Researcher: The target is a bacterial L-threonylcarbamoyladenylate synthase, and the binder is a 65-residue minibinder.

Target: MKNNALNINSSVEWLNAGKILAHPTESIWGLGCDALNEEAVNLIFKIKKRDKKKNFILLVKSLESFEKYLEEINTEDKTFLNKHWPGPYTFLIKYNEKLPTHLKNASGKIAIRVSNHLPIKLLFESFSGFMVSTSANISGDENINNPNHIMNYFEYEEMAYYDEILGDNKSPSTIIDLESRAIIRE

Starting design: MTHLEVKLQELAERVGRGESLESEPELKARFYETLKKDPGFDDDDILDAYEKLDLIIAEAKRQAQ

Folding the sequences together gives this model.
Amino acid sequence: MKNNALNINSSVEWLNAGKILAHPTESIWGLGCDALNEEAVNLIFKIKKRDKKKNFILLVKSLESFEKYLEEINTEDKTFLNKHWPGPYTFLIKYNEKLPTHLKNASGKIAIRVSNHLPIKLLFESFSGFMVSTSANISGDENINNPNHIMNYFEYEEMAYYDEILGDNKSPSTIIDLESRAIIRE
Amino acid sequence: MTHLEVKLQELAERVGRGESLESEPELKARFYETLKKDPGFDDDDILDAYEKLDLIIAEAKRQAQ
Repeated sequence: MKNNALNINSSVEWLNAGKILAHPTESIWGLGCDALNEEAVNLIFKIKKRDKKKNFILLVKSLESFEKYLEEINTEDKTFLNKHWPGPYTFLIKYNEKLPTHLKNASGKIAIRVSNHLPIKLLFESFSGFMVSTSANISGDENINNPNHIMNYFEYEEMAYYDEILGDNKSPSTIIDLESRAIIRE
Repeated sequence: MTHLEVKLQELAERVGRGESLESEPELKARFYETLKKDPGFDDDDILDAYEKLDLIIAEAKRQAQ
């Protein structure tokens, strides 16, 4: 039986090595990788059988840590973001030309969350990058909320998990379009 | 065809037949509510729909002309 349970430091080393990390979020387990590593991002979507659908949530330490990749955010929008972040809110925000091409999409916006889940906050104390986050499932299947089951579910041997617990939320994050304030999902 | 692609196709067909009386914002909001109610759709699917929905609706309207 494989048991790749990682603590914070080992998880950061795993991410920095461009490998896929199963990780707990506020409500479900996700698969993540270093977002700036194109090969790792492509690999996540290959094993999920979604290689034509590279839409994901990006977990970042703070708005400030990612802001250089975003179109200028006016004061009203920044105030709105800061009222919700850190928290279970994902915002679709316009990115600029500096965003790496492998993270771009046809909408011109990227989905970002500054998580308030303590294990994730602690991870970002040591991980200086950004983490792609997608559900731990193959398309059409329900989410897998047991890390040992996740390790055996995917036909991919080089996976490990951040050995922490899920948060208390019963449902996924709220998704909001920052520009329009439209709620895409509550 | 994925489960999401099936739902997008169904919407496109309804739009192409002129069956919806809803405004476009109402139509999109209802579509997202449909995805929310089905546990087979995750955040990835919702974001994929967000990327594609305006184009699919516009294409369906153009083909109905």

How does the binder sit?

Modeller: Every structure here is a prediction, and changes in binding come from a computational model's rating of those interfaces, not from measurement. The binder's third helix makes most of the contacts. Its D43, D44 and D45 form salt bridges with the target's R185, K48 and R50, and its L47 nestles against the target's N55, F56, L92 and A111. From the second helix, the binder's Y32 and K36 reach the target's I184 and R185.

Researcher: What happens with Y50H in the binder's third helix?

Modeller: It is predicted to diminish binding. The tyrosine lies against the target's L92, S107, K109, D177 and I184, hydrogen-bonding to K109 and D177. Histidine may be too polar beside the leucine and isoleucine, but this candidate has no reliable placement to check that against.

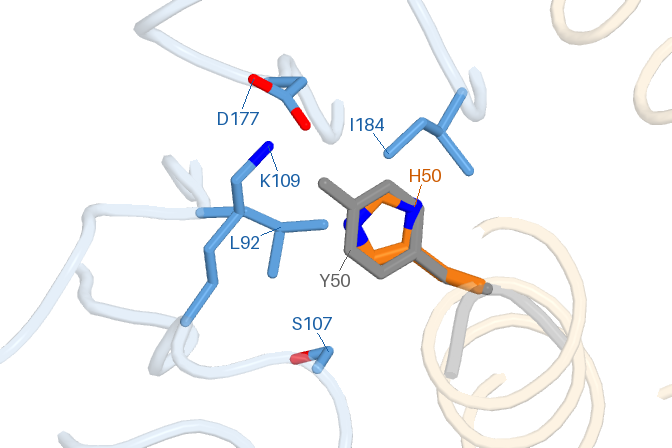
Y50H near the target's L92, K109, D177 and I184, with the old side chain gray, the new one orange and target residues blue. Each close-up shows one of several predicted models, with close polar atoms joined by dashes; the description keeps to bonds found in a majority of the models.

Researcher: And G40D, in the loop before that helix?

Modeller: This candidate scores below the starting design. The glycine only grazes the target's G140, and the aspartate version cannot be positioned with confidence. Glycine allows backbone angles that other residues resist, so the loop may need that freedom.

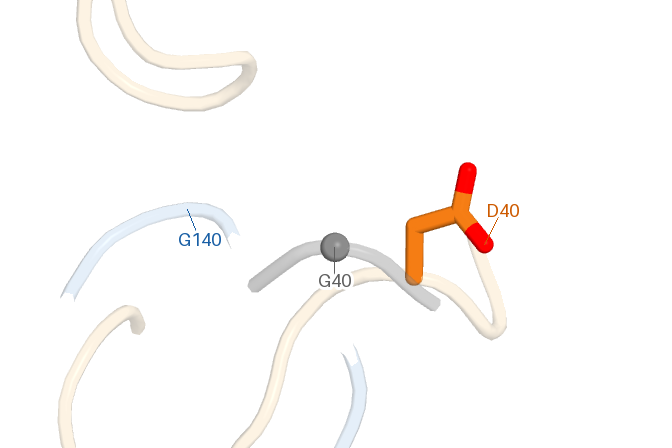
G40D with the target's G140.

Researcher: What about L4I in the first helix?

Modeller: Predicted affinity is about the same. Neither side chain touches the target consistently. Elsewhere, the binder's D48 loses its hydrogen bond to the target's N55, and the binder's K52 approaches the similarly charged K53 of the target. The starting design stays.

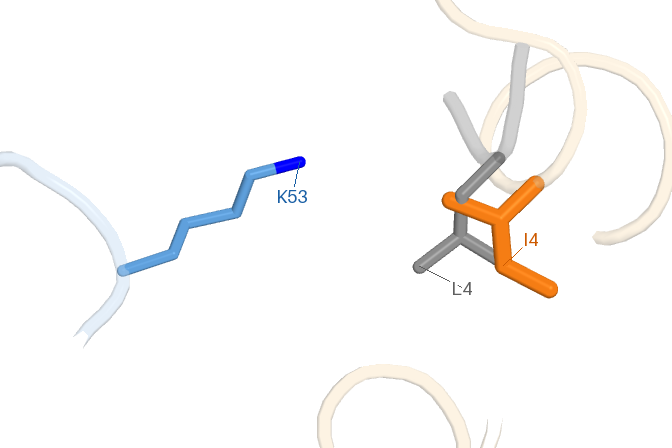
L4I, shown with the target's K53.

Researcher: How does E51F, in the third helix, fare?

Modeller: It is expected to be a weaker binder. The glutamate hydrogen-bonds to the target's N55 and the backbone of its A106. Phenylalanine can do neither and adds bulk, which may be the problem, though no dependable arrangement emerges.

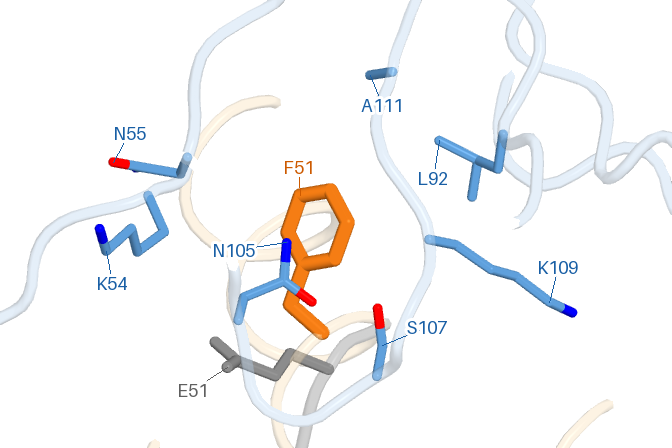
E51F near the target's N55, S107 and K109.

Researcher: What does K28Y do in the second helix?

Modeller: It is predicted to boost binding. The lysine has no lasting contact, whereas the tyrosine rests on the target's S180 and A182, plausibly extending the interface with its broad ring. The binder's Y32 also shifts from the target's I184 to R185 and E186, while the binder's Y50 loses contact with the target's S107 and its hydrogen bond to K109. This becomes the best design so far.

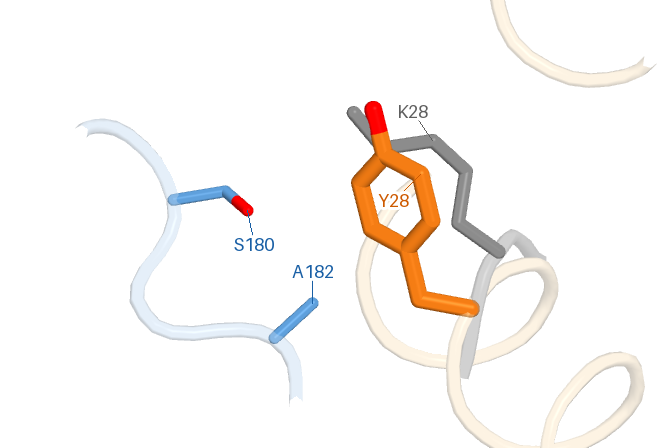
K28Y by the target's S180 and A182, with the old binder laid onto the new pose.

Researcher: What if Y32H and L35Q are added together in that helix?

Modeller: The pair scores above the K28Y design, and both are carried forward. Histidine keeps the tyrosine's contacts with the target's I183, R185 and E186, minus a hydrogen bond to E186. Glutamine leans on the target's R185, as leucine does. The contacts don't explain the gain, and neither substitution can be credited alone.

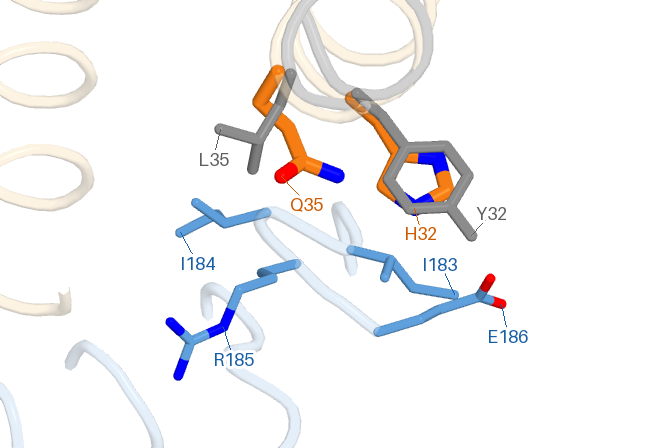
Y32H and L35Q alongside the target's I183, I184, R185 and E186.

Researcher: How about D48N with E51M, both in the third helix?

Modeller: Predicted affinity is far lower than for the best design so far. The binder's D48 touches the target's K53 and hydrogen-bonds to N55, while asparagine merely rests against K54. Methionine touches the target's N55 and S107 but lacks the glutamate's hydrogen bonds to N55 and the backbone of A106 and S107. Losing these bonds and two negative charges beside lysines probably hurts, though the substitutions' shares can't be separated.

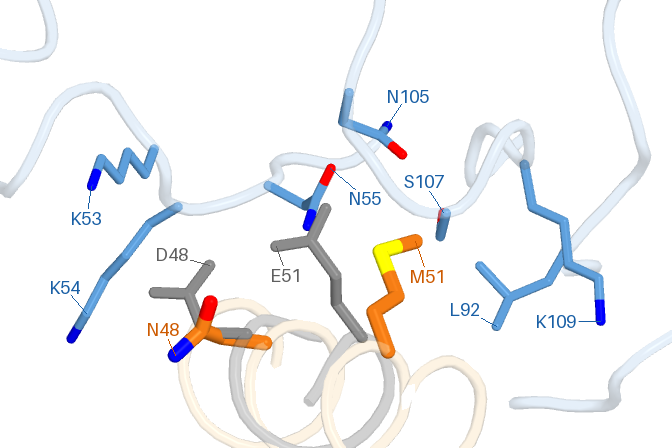
D48N and E51M near the target's K53, K54, N55 and S107.

Researcher: And D44N, earlier in the same helix?

Modeller: It scores about level with the best design so far and isn't kept. Asparagine gives up the salt bridge to the target's K48, retains the hydrogen bond to T134, and gains contact with R50 and a hydrogen bond to the N55 backbone. The new interactions may offset the lost charge.

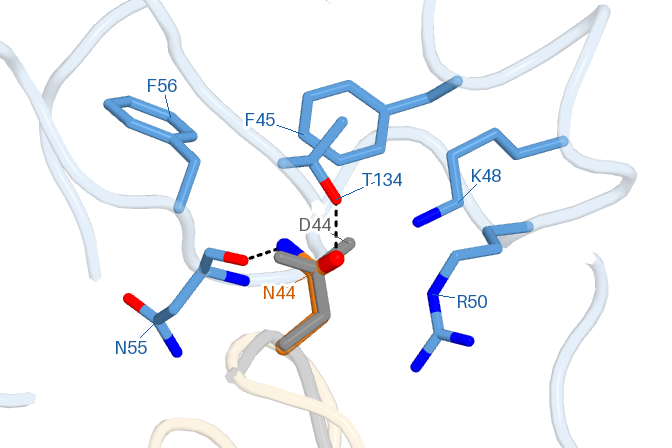
D44N among the target's K48, R50, N55 and T134.

Researcher: What comes of K52Y, also in the third helix?

Modeller: This candidate is predicted to bind worse. It removes a positive charge near the target's K53, but the tyrosine only brushes K54. Other contacts shift: the binder's E5 gains a salt bridge to the target's K54, while the binder's Y28 leaves the target's S180 and its E51 loses a backbone hydrogen bond to the target's S107. Those losses may outweigh the relief from repulsion.

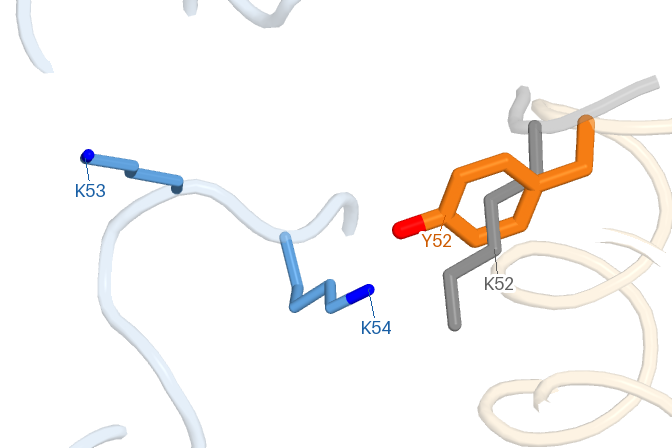
K52Y beside the target's K53 and K54.

Researcher: What about D45Y together with Y50L?

Modeller: Predicted binding is essentially unchanged, so neither is adopted. At binder position 45, the salt bridge to the target's R50 disappears and tyrosine finds no steady partner. At position 50, leucine keeps contact with the target's L92 and I184 but loses D177. Both changes may be harmless, or their effects may cancel.

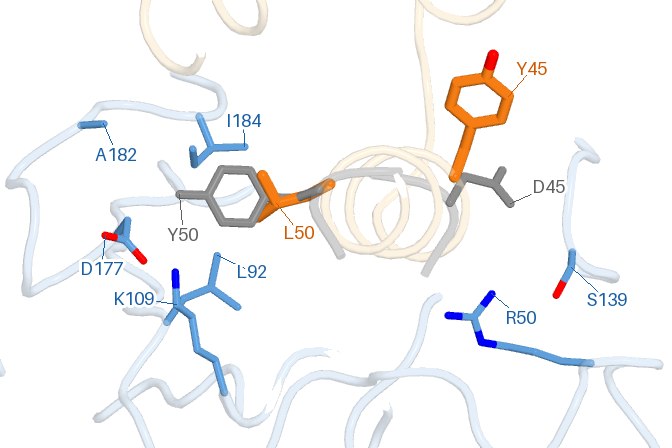
D45Y and Y50L with the target's R50, L92, D177 and I184.

Researcher: How does D43T, near the start of the third helix, compare?

Modeller: It scores below the best design so far. Threonine still touches the target's I57, but a hydrogen bond replaces the salt bridge to R185. The neighboring binder residue D44 also loses its hydrogen bond to the target's T134. The arginine seems to prefer a charged partner here.

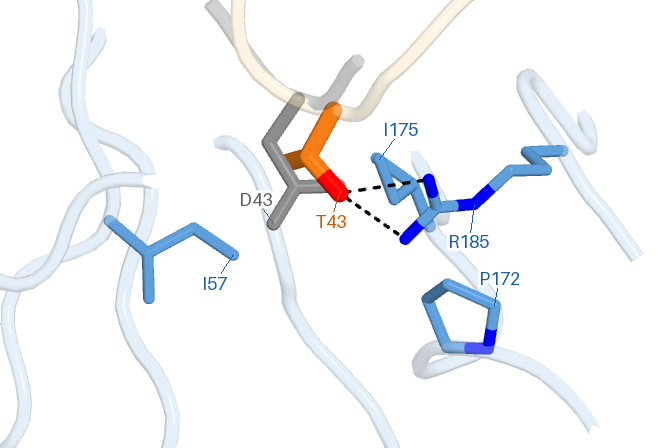
D43T near the target's I57 and R185.

Researcher: And Q35D in the second helix?

Modeller: It is expected to be a far weaker binder. Where glutamine lies against the target's R185, aspartate forms a salt bridge, yet the binder's Y28 and H32 lose contact with the target's S180 and I183, respectively. Aspartate is short and poorly suited to helices, so it may unsettle this stretch. A new salt bridge is no guarantee of a gain.

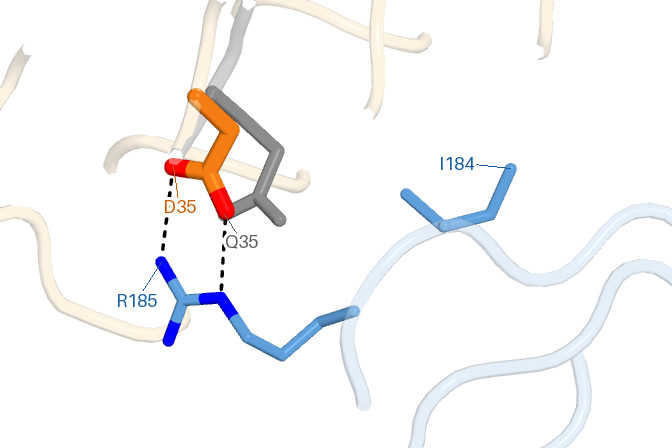
Q35D next to the target's I184 and R185.

Researcher: What happens with Y50V?

Modeller: Predicted affinity is higher, making this the best design so far. Valine keeps contact with the target's L92 and I184 and gives up D177. The binder's Y28 now touches the target's I184 and hydrogen-bonds to K109, and its I46 reaches the target's I175, although its E51 loses hydrogen bonds to the target's backbone. A small nonpolar residue may let its neighbors settle closer. That would fit the more polar histidine faring poorly, albeit in the starting design, and the larger leucine bringing no gain alongside D45Y.

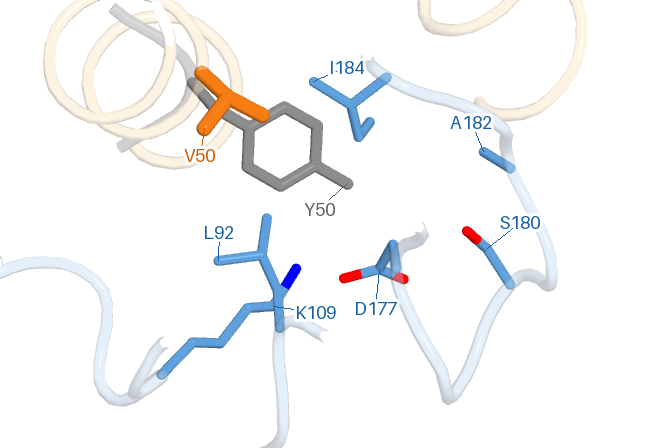
Y50V with the target's L92, K109, D177 and I184.

Researcher: What does I46D do in the third helix?

Modeller: It is predicted to diminish binding sharply. Isoleucine sits against the target's I175 and R185. Aspartate would put a charge beside the nonpolar I175, which is probably costly despite the nearby arginine, but the candidate's placement is too uncertain to confirm that.

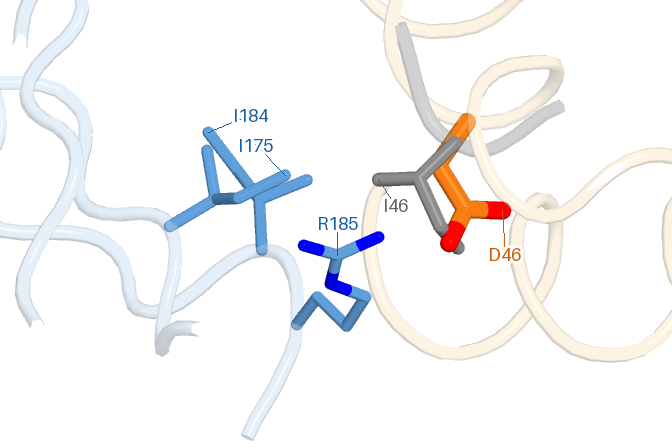
I46D near the target's I175, I184 and R185.

Researcher: And D43Y combined with D45H?

Modeller: That candidate scores far below the best design so far, with no trustworthy model of the complex. The binder's D43 touches the target's I57 and pairs with R185, whereas its D45 has no steady contact in the current design. Given the threonine result, losing D43 is the likelier cause, but this pair doesn't isolate it.

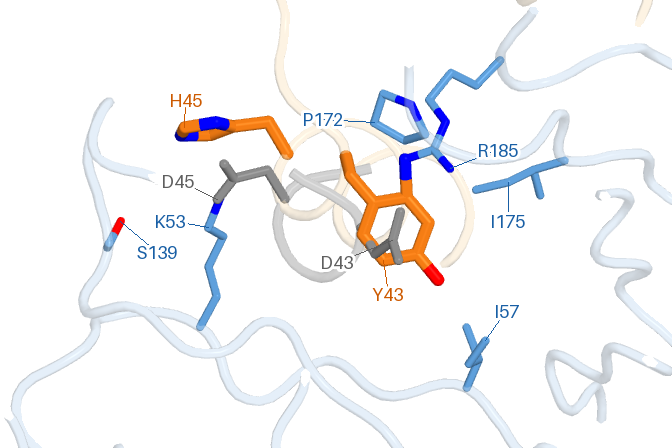
D43Y and D45H with the target's I57, P172, I175 and R185.

Researcher: What about F31L in the second helix?

Modeller: It is predicted to bind worse. Phenylalanine presses on the target's I184, which leucine scarcely reaches. The binder's H32 picks up contact with that isoleucine, apparently without making up for the missing ring.

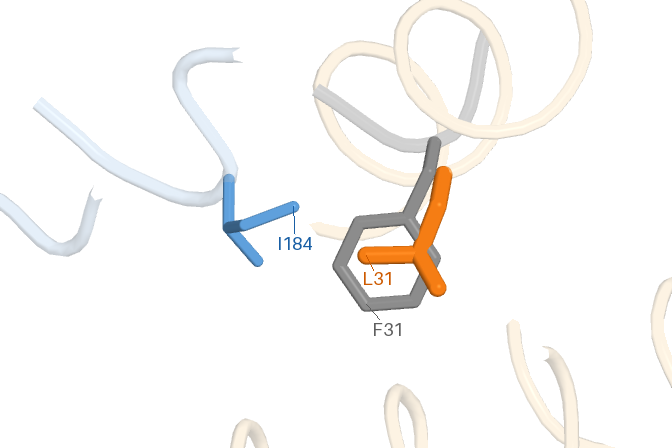
F31L beside the target's I184.

Researcher: Which design comes out best overall?

Modeller: The one carrying K28Y, Y32H, L35Q and Y50V. Its predicted affinity is far higher than the starting design's, and its interface is modelled with confidence.

Final design: MTHLEVKLQELAERVGRGESLESEPELYARFHETQKKDPGFDDDDILDAVEKLDLIIAEAKRQAQ

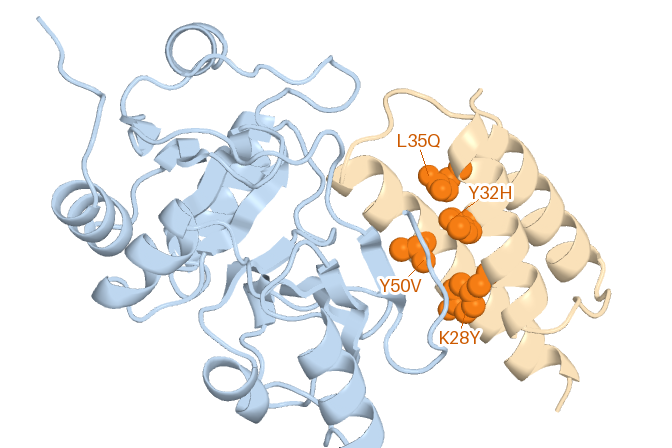
The whole final complex, with the target pale blue, the binder pale orange and side chains that differ from the start as orange spheres.

Researcher: So what does this target want from a binder?

Modeller: The predictions favor nonpolar cover around the target's L92, I175 and I184, supplied by the binder's F31, I46 and a compact V50. The binder's Y28 extends that cover to the target's S180 and A182 and hydrogen-bonds to K109. H32 and Q35 of the binder are favored as a pair along the target's I183 to E186. The binder's L47 stays against the target's F56 and A111, though no substitution tests it.

Around these, the predictions favor acidic side chains facing the target's positive charges, particularly the binder's D43 opposite the target's R185. Binder position 44 accepts aspartate or asparagine, both hydrogen-bonding to the target's T134. The binder's D48 and E51 are best retained, although E51 has no steady contact in the final model.

Charge alone isn't enough, since aspartate at binder position 35, 40 or 46 lowers predicted affinity. The predictions also argue against histidine at binder position 50, phenylalanine at 51, tyrosine at 52, and trading the ring at 31 for leucine.